Designing a small helical binder for a staphylococcal GAF domain

A surface that puts oily side chains next to charged and polar ones poses an awkward chemical problem. A binder has to cover the greasy parts while giving any polar group it buries a substitute for the water it loses. The site on this target, a GAF domain-containing protein from Staphylococcus, was such a surface, built mostly from helices and loops.

The target sequence, possibly one domain of a larger protein: MNQIDFSQHDYQDEIDRIRHEYEFDFAGIALPSEDHVGTKIKWRYVSGNLNERYQRIVLRHGHGVAGNVMKTGKPMVIPDTTHHEIQSSLFNFPILMSEQITALIAIPLWHNHRVKGVLLLGQRNQKPLPQIARDLSLIKGIGGLTSEDKVML

The starting design, a 68-residue minibinder: ESEPEFLRRILSRLVEKFLERARNSGPEGREEVKREFRRVSRKLREFYEGEPELEEIIEEARREFESQ

Co-folded model of the target and the binder:
Amino acid sequence: MNQIDFSQHDYQDEIDRIRHEYEFDFAGIALPSEDHVGTKIKWRYVSGNLNERYQRIVLRHGHGVAGNVMKTGKPMVIPDTTHHEIQSSLFNFPILMSEQITALIAIPLWHNHRVKGVLLLGQRNQKPLPQIARDLSLIKGIGGLTSEDKVML
Amino acid sequence: ESEPEFLRRILSRLVEKFLERARNSGPEGREEVKREFRRVSRKLREFYEGEPELEEIIEEARREFESQ
């Protein structure tokens, strides 16, 4: 079986297009890689970012937005991060804090029944999630990754 | 909303959460909550390193928590 190295694909044009097409303030793709401790997850591509602090984020399995989506294989949808309960724990989600995200959808990116990346789409200033964000199947494949856990036929 | 205003709001919620946990704990639990808050504060300052205004906001939140 051939292993696809998604770290060799340049997703920048795709993420820029997705951000504009779906009218989000922020988009990011997090990808896993291996280090001496194990799997680390970093934001490798961003669009609409306010600063470069995303480069400082290193997540492990189950932590942060990307680590949680990688662990569960399920989308994370937070229509309003300004609720008190979420705000008091926002430090656990550094990308949301650093990019001042007030609404988000984070989607697992699948390849051959494994989560190989995470796409985050975010809004600022309490702008709502667009209607289309409710139908995740409309986000087609990204460099061989798909938003659904299915083998492509 | 400016980034300092956003960070102040987040940290106000964080301080409230940690103060509530401390209030609902005994003496040993309260010390554990304080150690956790210090760890969180240190990580936040590292994350915002090089941004003096934001670093001061984080330090202000730490002082507010510890003044209780």

All structures and binding outcomes here rest on computed models of the interface, and none was measured.

In the starting model, the binder's first helix lay along the target's His84, Gln87, Ser88, Leu90 and Phe91 and reached Met97 and Gln100. Its second helix and the following loop met the target's Phe91, Met97, Arg53, Arg56 and Ile57. In each round, a script introduced mutations into the best design so far, called the reference.

Round 1. Binder leucine 44 was changed to glutamate, and glutamate 49 to aspartate. Leu44, in the second helix, had rested against the target's Met97, while Glu49, in the loop, had formed a backbone hydrogen bond with the target's Arg56. With these mutations, predicted affinity fell sharply, and the starting design remained the reference. The variant could not be placed reliably on the target. A carboxylate beside an oily methionine seemed the likelier cause, though the two changes were not separated.

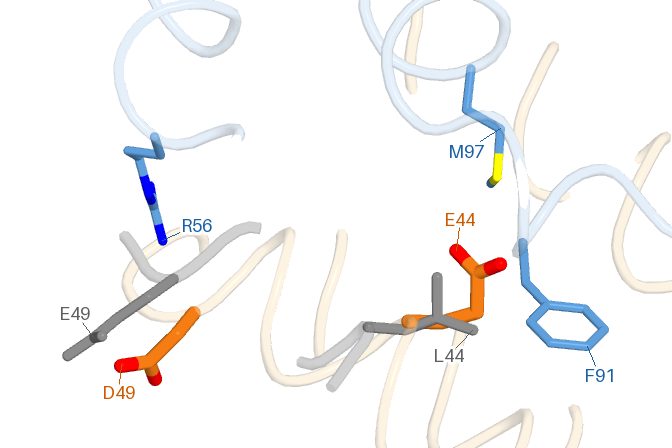
Leucine 44 to glutamate and glutamate 49 to aspartate, with old side chains in gray, new ones in orange, and the target's Arg56, Phe91 and Met97 in blue. Throughout, dashed lines are the polar contacts of just the one model drawn; the discussion ignores those that don't recur across predictions.

Round 2. Binder glutamate 49, with its backbone bond to the target's Arg56, was changed to arginine. In its presence, predicted binding appeared enhanced, and the variant became the reference. Arg49 kept the backbone bond and also lay against Arg56, bringing like charges together. Arginines can stack their flat ends, but the contacts did not clearly explain the gain. Removing an acid from an acid-rich stretch of the binder may have helped.

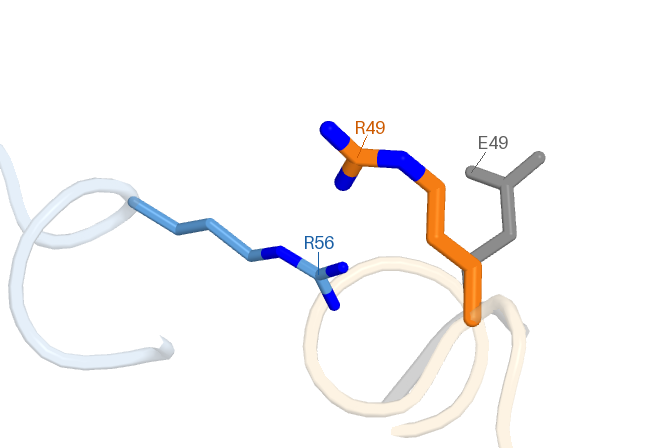
Glutamate 49 to arginine, shown with the target's Arg56.

Round 3. Binder phenylalanine 47, near the end of the second helix, was changed to serine. It had touched the target's Arg53, Arg56, Ile57, Pro94 and Ser98, with a backbone hydrogen bond to Arg56. The mutation was predicted to be strongly affinity-reducing and was dropped. Ser47 kept only the backbone bond, and binder Phe6, Tyr48 and Arg49 also lost contacts. A small polar side chain probably could not fill the space between the target's isoleucine, proline and arginine stems.

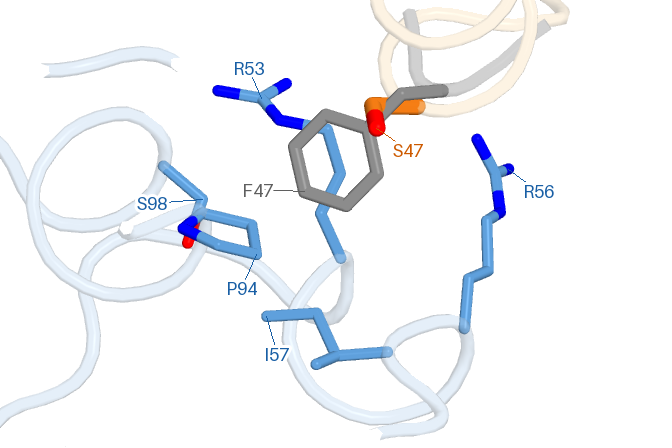
Phenylalanine 47 to serine, shown with the target's Arg53, Arg56, Ile57, Pro94 and Ser98.

Round 4. Binder leucine 54, in the third helix, was changed to serine. It had only grazed the target's Arg53. With Ser54 in place, the binder was predicted to underperform the reference, which was retained. The serine made no lasting contact with the target. Binder Glu3 gained a hydrogen bond to the target's Asn51, and binder Glu51 settled closer against Arg53, but the first helix lost contacts with the target's His84, Leu90 and Gln100. Such distant effects suggested that Leu54 helped hold the binder's helices in position.

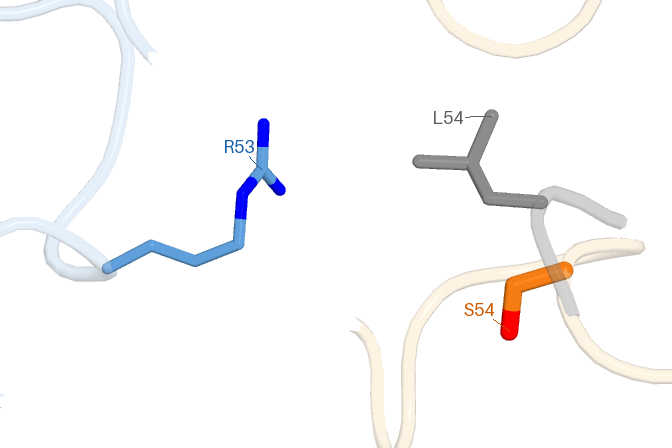
Leucine 54 to serine, shown with the target's Arg53.

Round 5. Binder phenylalanine 6 was changed to tyrosine, and glutamate 46 to arginine. Phe6, in the first helix, had touched the target's Leu90, Met97 and Gln100, while Glu46, in the second, had brushed its Arg56. The models put this variant about level with the reference in binding, so it was not adopted. Tyr6 kept Met97 and Gln100 but lost Leu90, binder Glu3 lost Gln100, and Arg46 stayed on the fringe. Both positions seemed exposed enough to accept a change in polarity or charge.

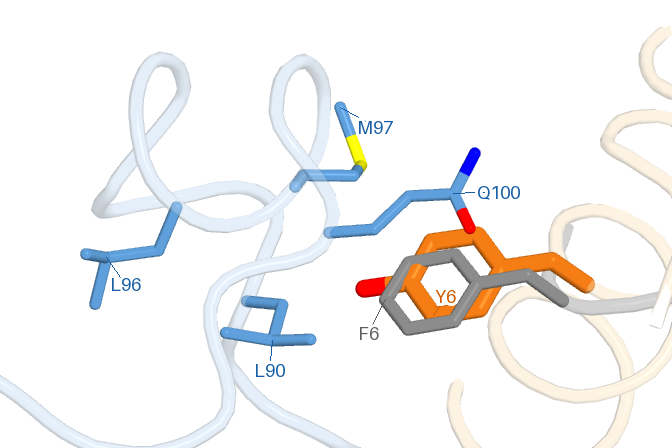
Phenylalanine 6 to tyrosine, shown with the target's Leu90, Leu96, Met97 and Gln100.

Round 6. Binder phenylalanine 6 was changed to isoleucine, arginine 13 to glutamine, and leucine 44 to glutamate. Phe6 had met the target's Leu90, Met97 and Gln100, Arg13 had lain along its His84, Gln87 and Ser88, and Leu44 had touched its Met97. In terms of predicted binding, the combination was far inferior to the reference and was discarded. No trustworthy arrangement of the complex emerged. Glu44, shared with round 1, was the natural suspect, although its companions could have contributed.

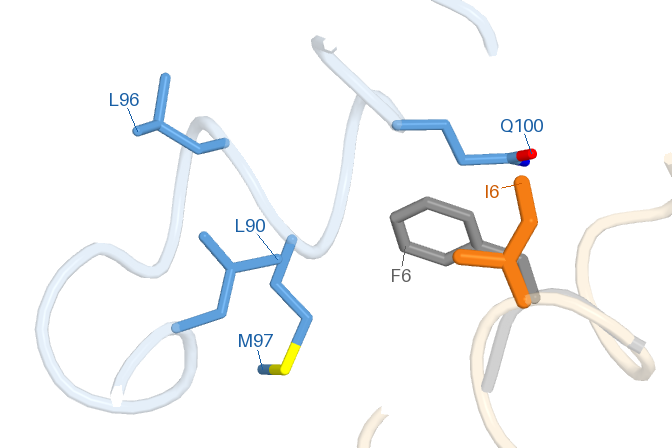
Phenylalanine 6 to isoleucine, with the variant laid onto the earlier design's pose beside the target's Leu90, Leu96, Met97 and Gln100.

Round 7. In the binder's first helix, arginine 13 was changed to histidine and leucine 14 to methionine. Arg13 had contacted the target's His84, Gln87 and Ser88, and Leu14 its Phe91. With this pair, predicted affinity rose, and both mutations entered the reference. The new residues kept the same partners, and binder Leu7 gained a contact with the target's Met97. A compact histidine may have suited the polar patch, or a flexible methionine the aromatic ring, but neither was tested alone.

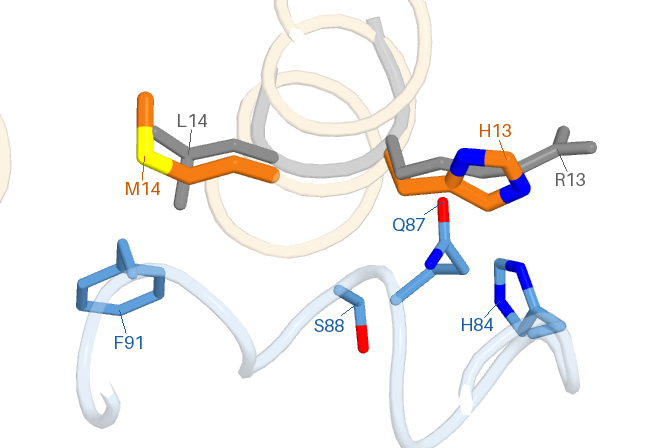
Arginine 13 to histidine and leucine 14 to methionine, shown with the target's His84, Gln87, Ser88 and Phe91.

Round 8. Binder glutamate 1 was changed to phenylalanine, lysine 17 to histidine, and phenylalanine 47 to leucine. Glu1 had skimmed the target's Gln100 and Asn125, and Lys17 had touched its Ser88 and hydrogen-bonded to its Ser89. Phe47 had spanned the target's Arg53, Arg56, Ile57, Pro94, Met97 and Ser98. Modelled binding appeared enhanced, and all three mutations were carried forward. Phe1 stayed peripheral, His17 moved onto the target's Phe91, and Leu47 kept Arg53, Ile57, Pro94 and the backbone bond to Arg56. Binder Arg9 gained a hydrogen bond to the backbone of the target's Thr82 and lay against its Gln87, while Phe6, Leu7 and Tyr48 lost contacts. The credit could not be divided, but position 47 apparently needed hydrophobic bulk more than an aromatic ring.

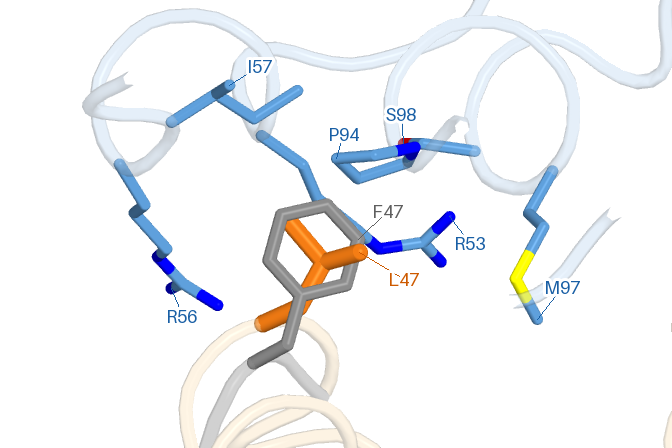
Phenylalanine 47 to leucine, shown with the target's Arg53, Arg56, Ile57, Pro94, Met97 and Ser98.

Round 9. Binder glutamate 46 was changed to glutamine, and arginine 49 to histidine. Glu46 had only brushed the target's Arg56, whereas Arg49 had lain against it and bonded to it through the backbone. The pair was predicted to be roughly affinity-neutral, leaving the reference unchanged. Gln46 stayed marginal, and His49 kept just the backbone bond. The contact between the arginine side chains therefore seemed dispensable, which weakened stacking as an explanation for round 2.

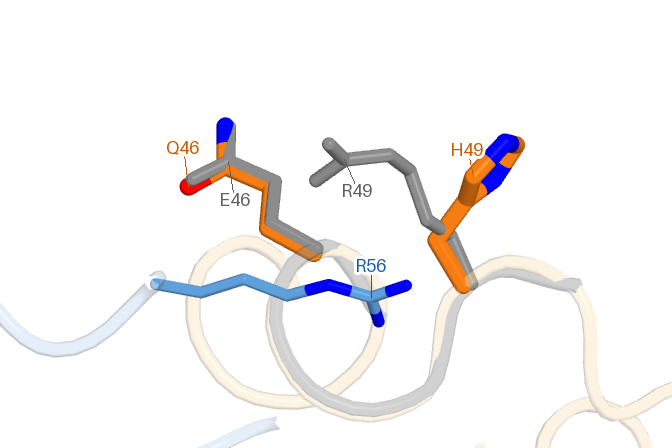
Arginine 49 to histidine and glutamate 46 to glutamine, shown with the target's Arg56.

Round 10. Binder phenylalanine 18 was changed to arginine, leucine 44 to tyrosine, and tyrosine 48 to tryptophan. They had touched the target's Phe91, Met97 and Arg53, respectively. With these in place, the binder was predicted to fall far short of the reference, and none was kept. Arg18 still met Phe91, Tyr44 reached Phe91, Pro94 and Met97 and hydrogen-bonded to the Phe91 backbone, and Trp48 added the target's Met97 and Ser98. However, binder Arg9 lost the target's Thr82 and Gln87, and His13 lost a hydrogen bond to its His84. The larger rings may have levered the first helix out of position, or the charge at 18 may have been poorly accommodated.

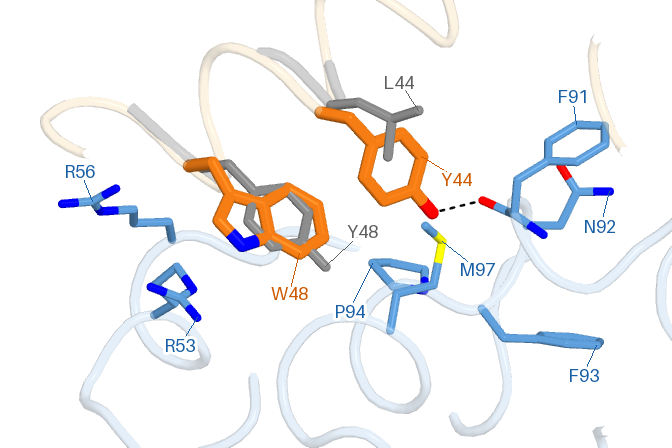
Tyrosine 48 to tryptophan and leucine 44 to tyrosine, shown with target residues including Arg53, Phe91, Pro94 and Met97.

Round 11. Binder phenylalanine 6, by then touching the target's Met97 and Gln100, was changed to arginine. Predicted binding was about on par with the reference, which stayed in place. Arg6 gave up Met97 but hydrogen-bonded to Gln100, while binder Arg9 lost the target's Thr82 and Gln87. A polar contact apparently could stand in for a hydrophobic one here, and the Arg9 contacts did not seem essential.

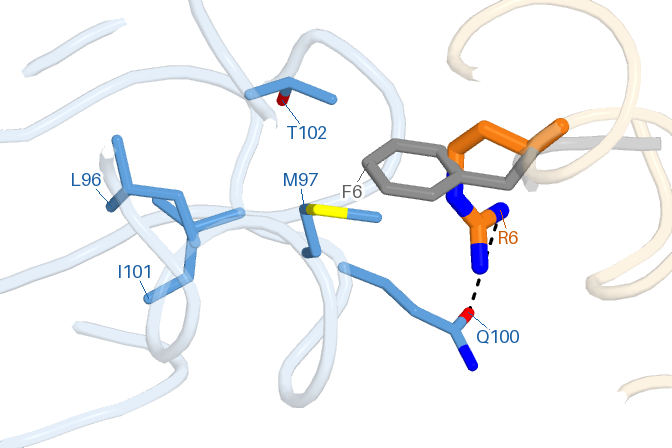
Phenylalanine 6 to arginine, shown with the target's Leu96, Met97, Gln100, Ile101 and Thr102.

Round 12. Binder tyrosine 48 and arginine 49 were each changed to glutamate, and glutamate 51 to aspartate. Tyr48 had leaned on the target's Arg53, Arg49 had engaged its Arg56, and Glu51 had formed a salt bridge with Arg53. These mutations made the binder far inferior to the reference in predicted binding, and they were dropped. The models gave no dependable binding position. Acids might seem natural partners for arginines, but this set removed a ring, shortened a salt-bridging side chain and clustered negative charge, any of which could have hurt.

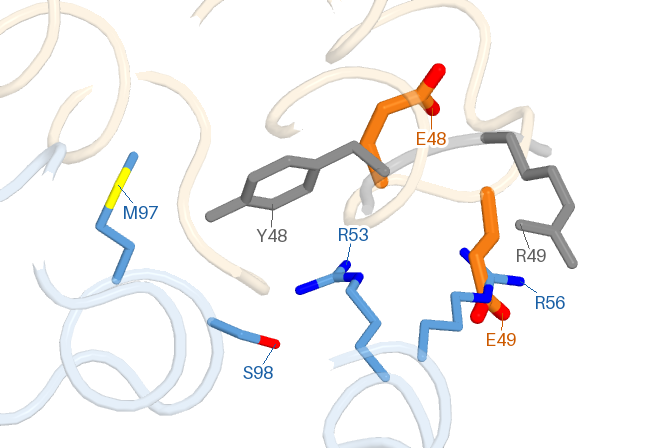
Tyrosine 48 and arginine 49 to glutamate, with the variant laid onto the earlier design's pose beside the target's Arg53, Arg56, Met97 and Ser98.

Round 13. Binder leucine 7, in the first helix, was changed to alanine, and tyrosine 48 to aspartate. Leu7 had lightly touched the target's Met97, and Tyr48 had rested on its Arg53. With these changes, predicted affinity fell steeply, and the reference stood. Again the complex could not be modelled with confidence. As in round 12, an acid had replaced Tyr48, hinting that the ring mattered, though shrinking Leu7 could also have loosened the binder's core.

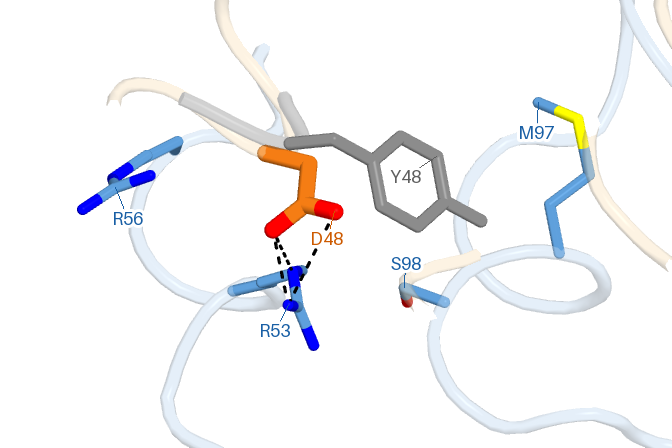
Tyrosine 48 to aspartate, shown with the target's Arg53, Arg56, Met97 and Ser98.

Round 14. Binder glutamate 3, at the start of the first helix, was changed to leucine. It had formed a salt bridge with the target's Arg53 and touched its Gln100. In the presence of Leu3, predicted binding appeared greatly diminished, so the glutamate stayed. The leucine hardly reached Arg53. Binder His17, Leu47 and Tyr48 gained contacts, but Arg9 lost the target's Thr82 and Gln87, and His13 its bond to the target's His84. Because this mutation came alone, it gave good grounds to infer that the salt bridge anchored the helix.

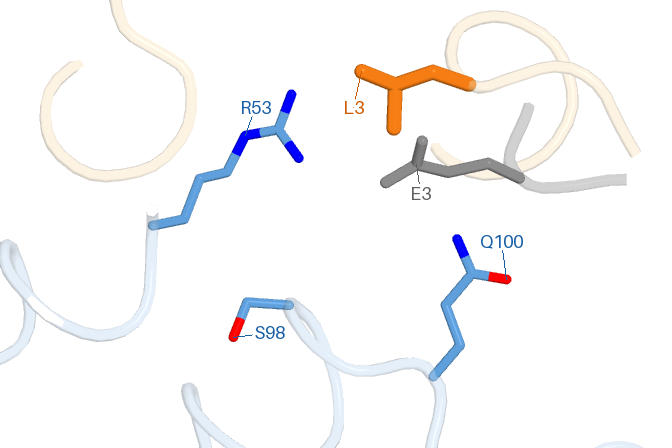
Glutamate 3 to leucine, shown with the target's Arg53, Ser98 and Gln100.

Round 15. Binder leucine 7 was changed to lysine, and isoleucine 10 to valine. Leu7 had grazed the target's Met97, while Ile10 had sat against its Leu90 and Met97. The pair was predicted to be strongly affinity-reducing and was not kept. Lys7 touched Met97 and hydrogen-bonded to its backbone, but brought positive charge close to the target's Arg53. Val10 kept the same partners, while binder Leu47 lost the target's Pro94. Charge repulsion and reduced hydrophobic bulk were both plausible causes.

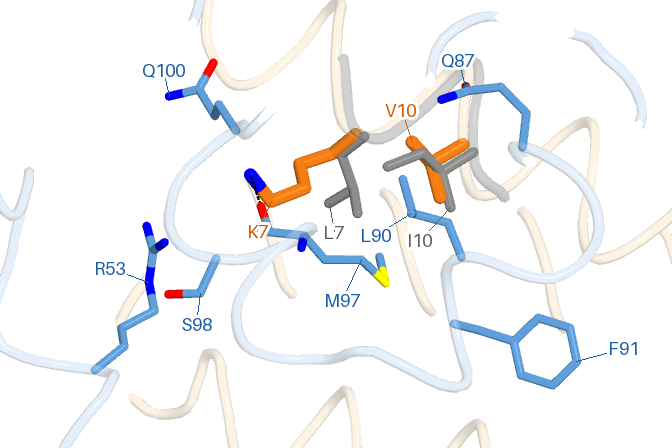
Isoleucine 10 to valine and leucine 7 to lysine, shown with target residues including Arg53, Leu90, Phe91 and Met97.

Round 16. Binder arginine 9 was changed to serine, and leucine 44 to lysine. Arg9 had bonded to the backbone of the target's Thr82 and touched its Gln87, and Leu44 had contacted its Met97. With both in place, the binder was predicted to underperform the reference badly, and they were discarded. No convincing docked structure emerged. Since the Arg9 contacts had vanished at little cost in round 11, a charge at position 44 seemed the likelier cause.

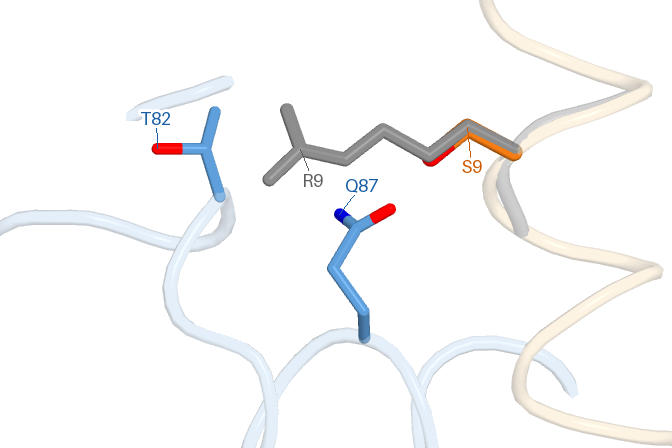
Arginine 9 to serine, with the variant laid onto the earlier design's pose beside the target's Thr82 and Gln87.

The best design overall came from round 8 and carried Phe1, His13, Met14, His17, Leu47 and Arg49. It was predicted to bind far better than the starting design, with a confidently modelled interface.

Its sequence: FSEPEFLRRILSHMVEHFLERARNSGPEGREEVKREFRRVSRKLRELYRGEPELEEIIEEARREFESQ

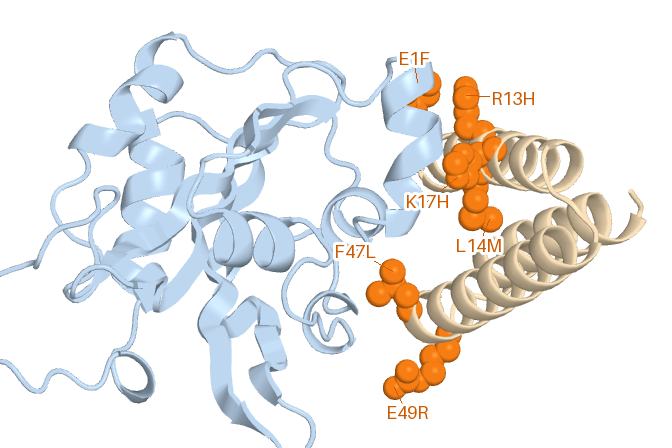
The whole final complex, with the target in pale blue, the binder in pale orange, and side chains that differ from the start as orange spheres.

The predictions favored a hydrophobic center with well-placed polar contacts around it. Binder Ile10 and Leu44 covered the target's Leu90 and Met97, while Met14, His17, Phe18 and Val40 surrounded its Phe91. Position 47 called for a sizable hydrophobic side chain, leucine or phenylalanine, against the target's Ile57 and Pro94. Around the target's Arg53, the models favored the salt bridge from binder Glu3, and the best design also kept Glu51 and the Tyr48 ring there. Binder His13 met the target's polar patch at His84, positions 6 and 46 tolerated varied chemistry, and position 49 did well with arginine or histidine.

The clearest things to avoid, each tested alone, were leucine at binder position 3 and serine at 47 or 54. Charge or a large ring at 44, acids at 48, and alanine or lysine at 7 also accompanied large predicted losses, though always alongside other mutations.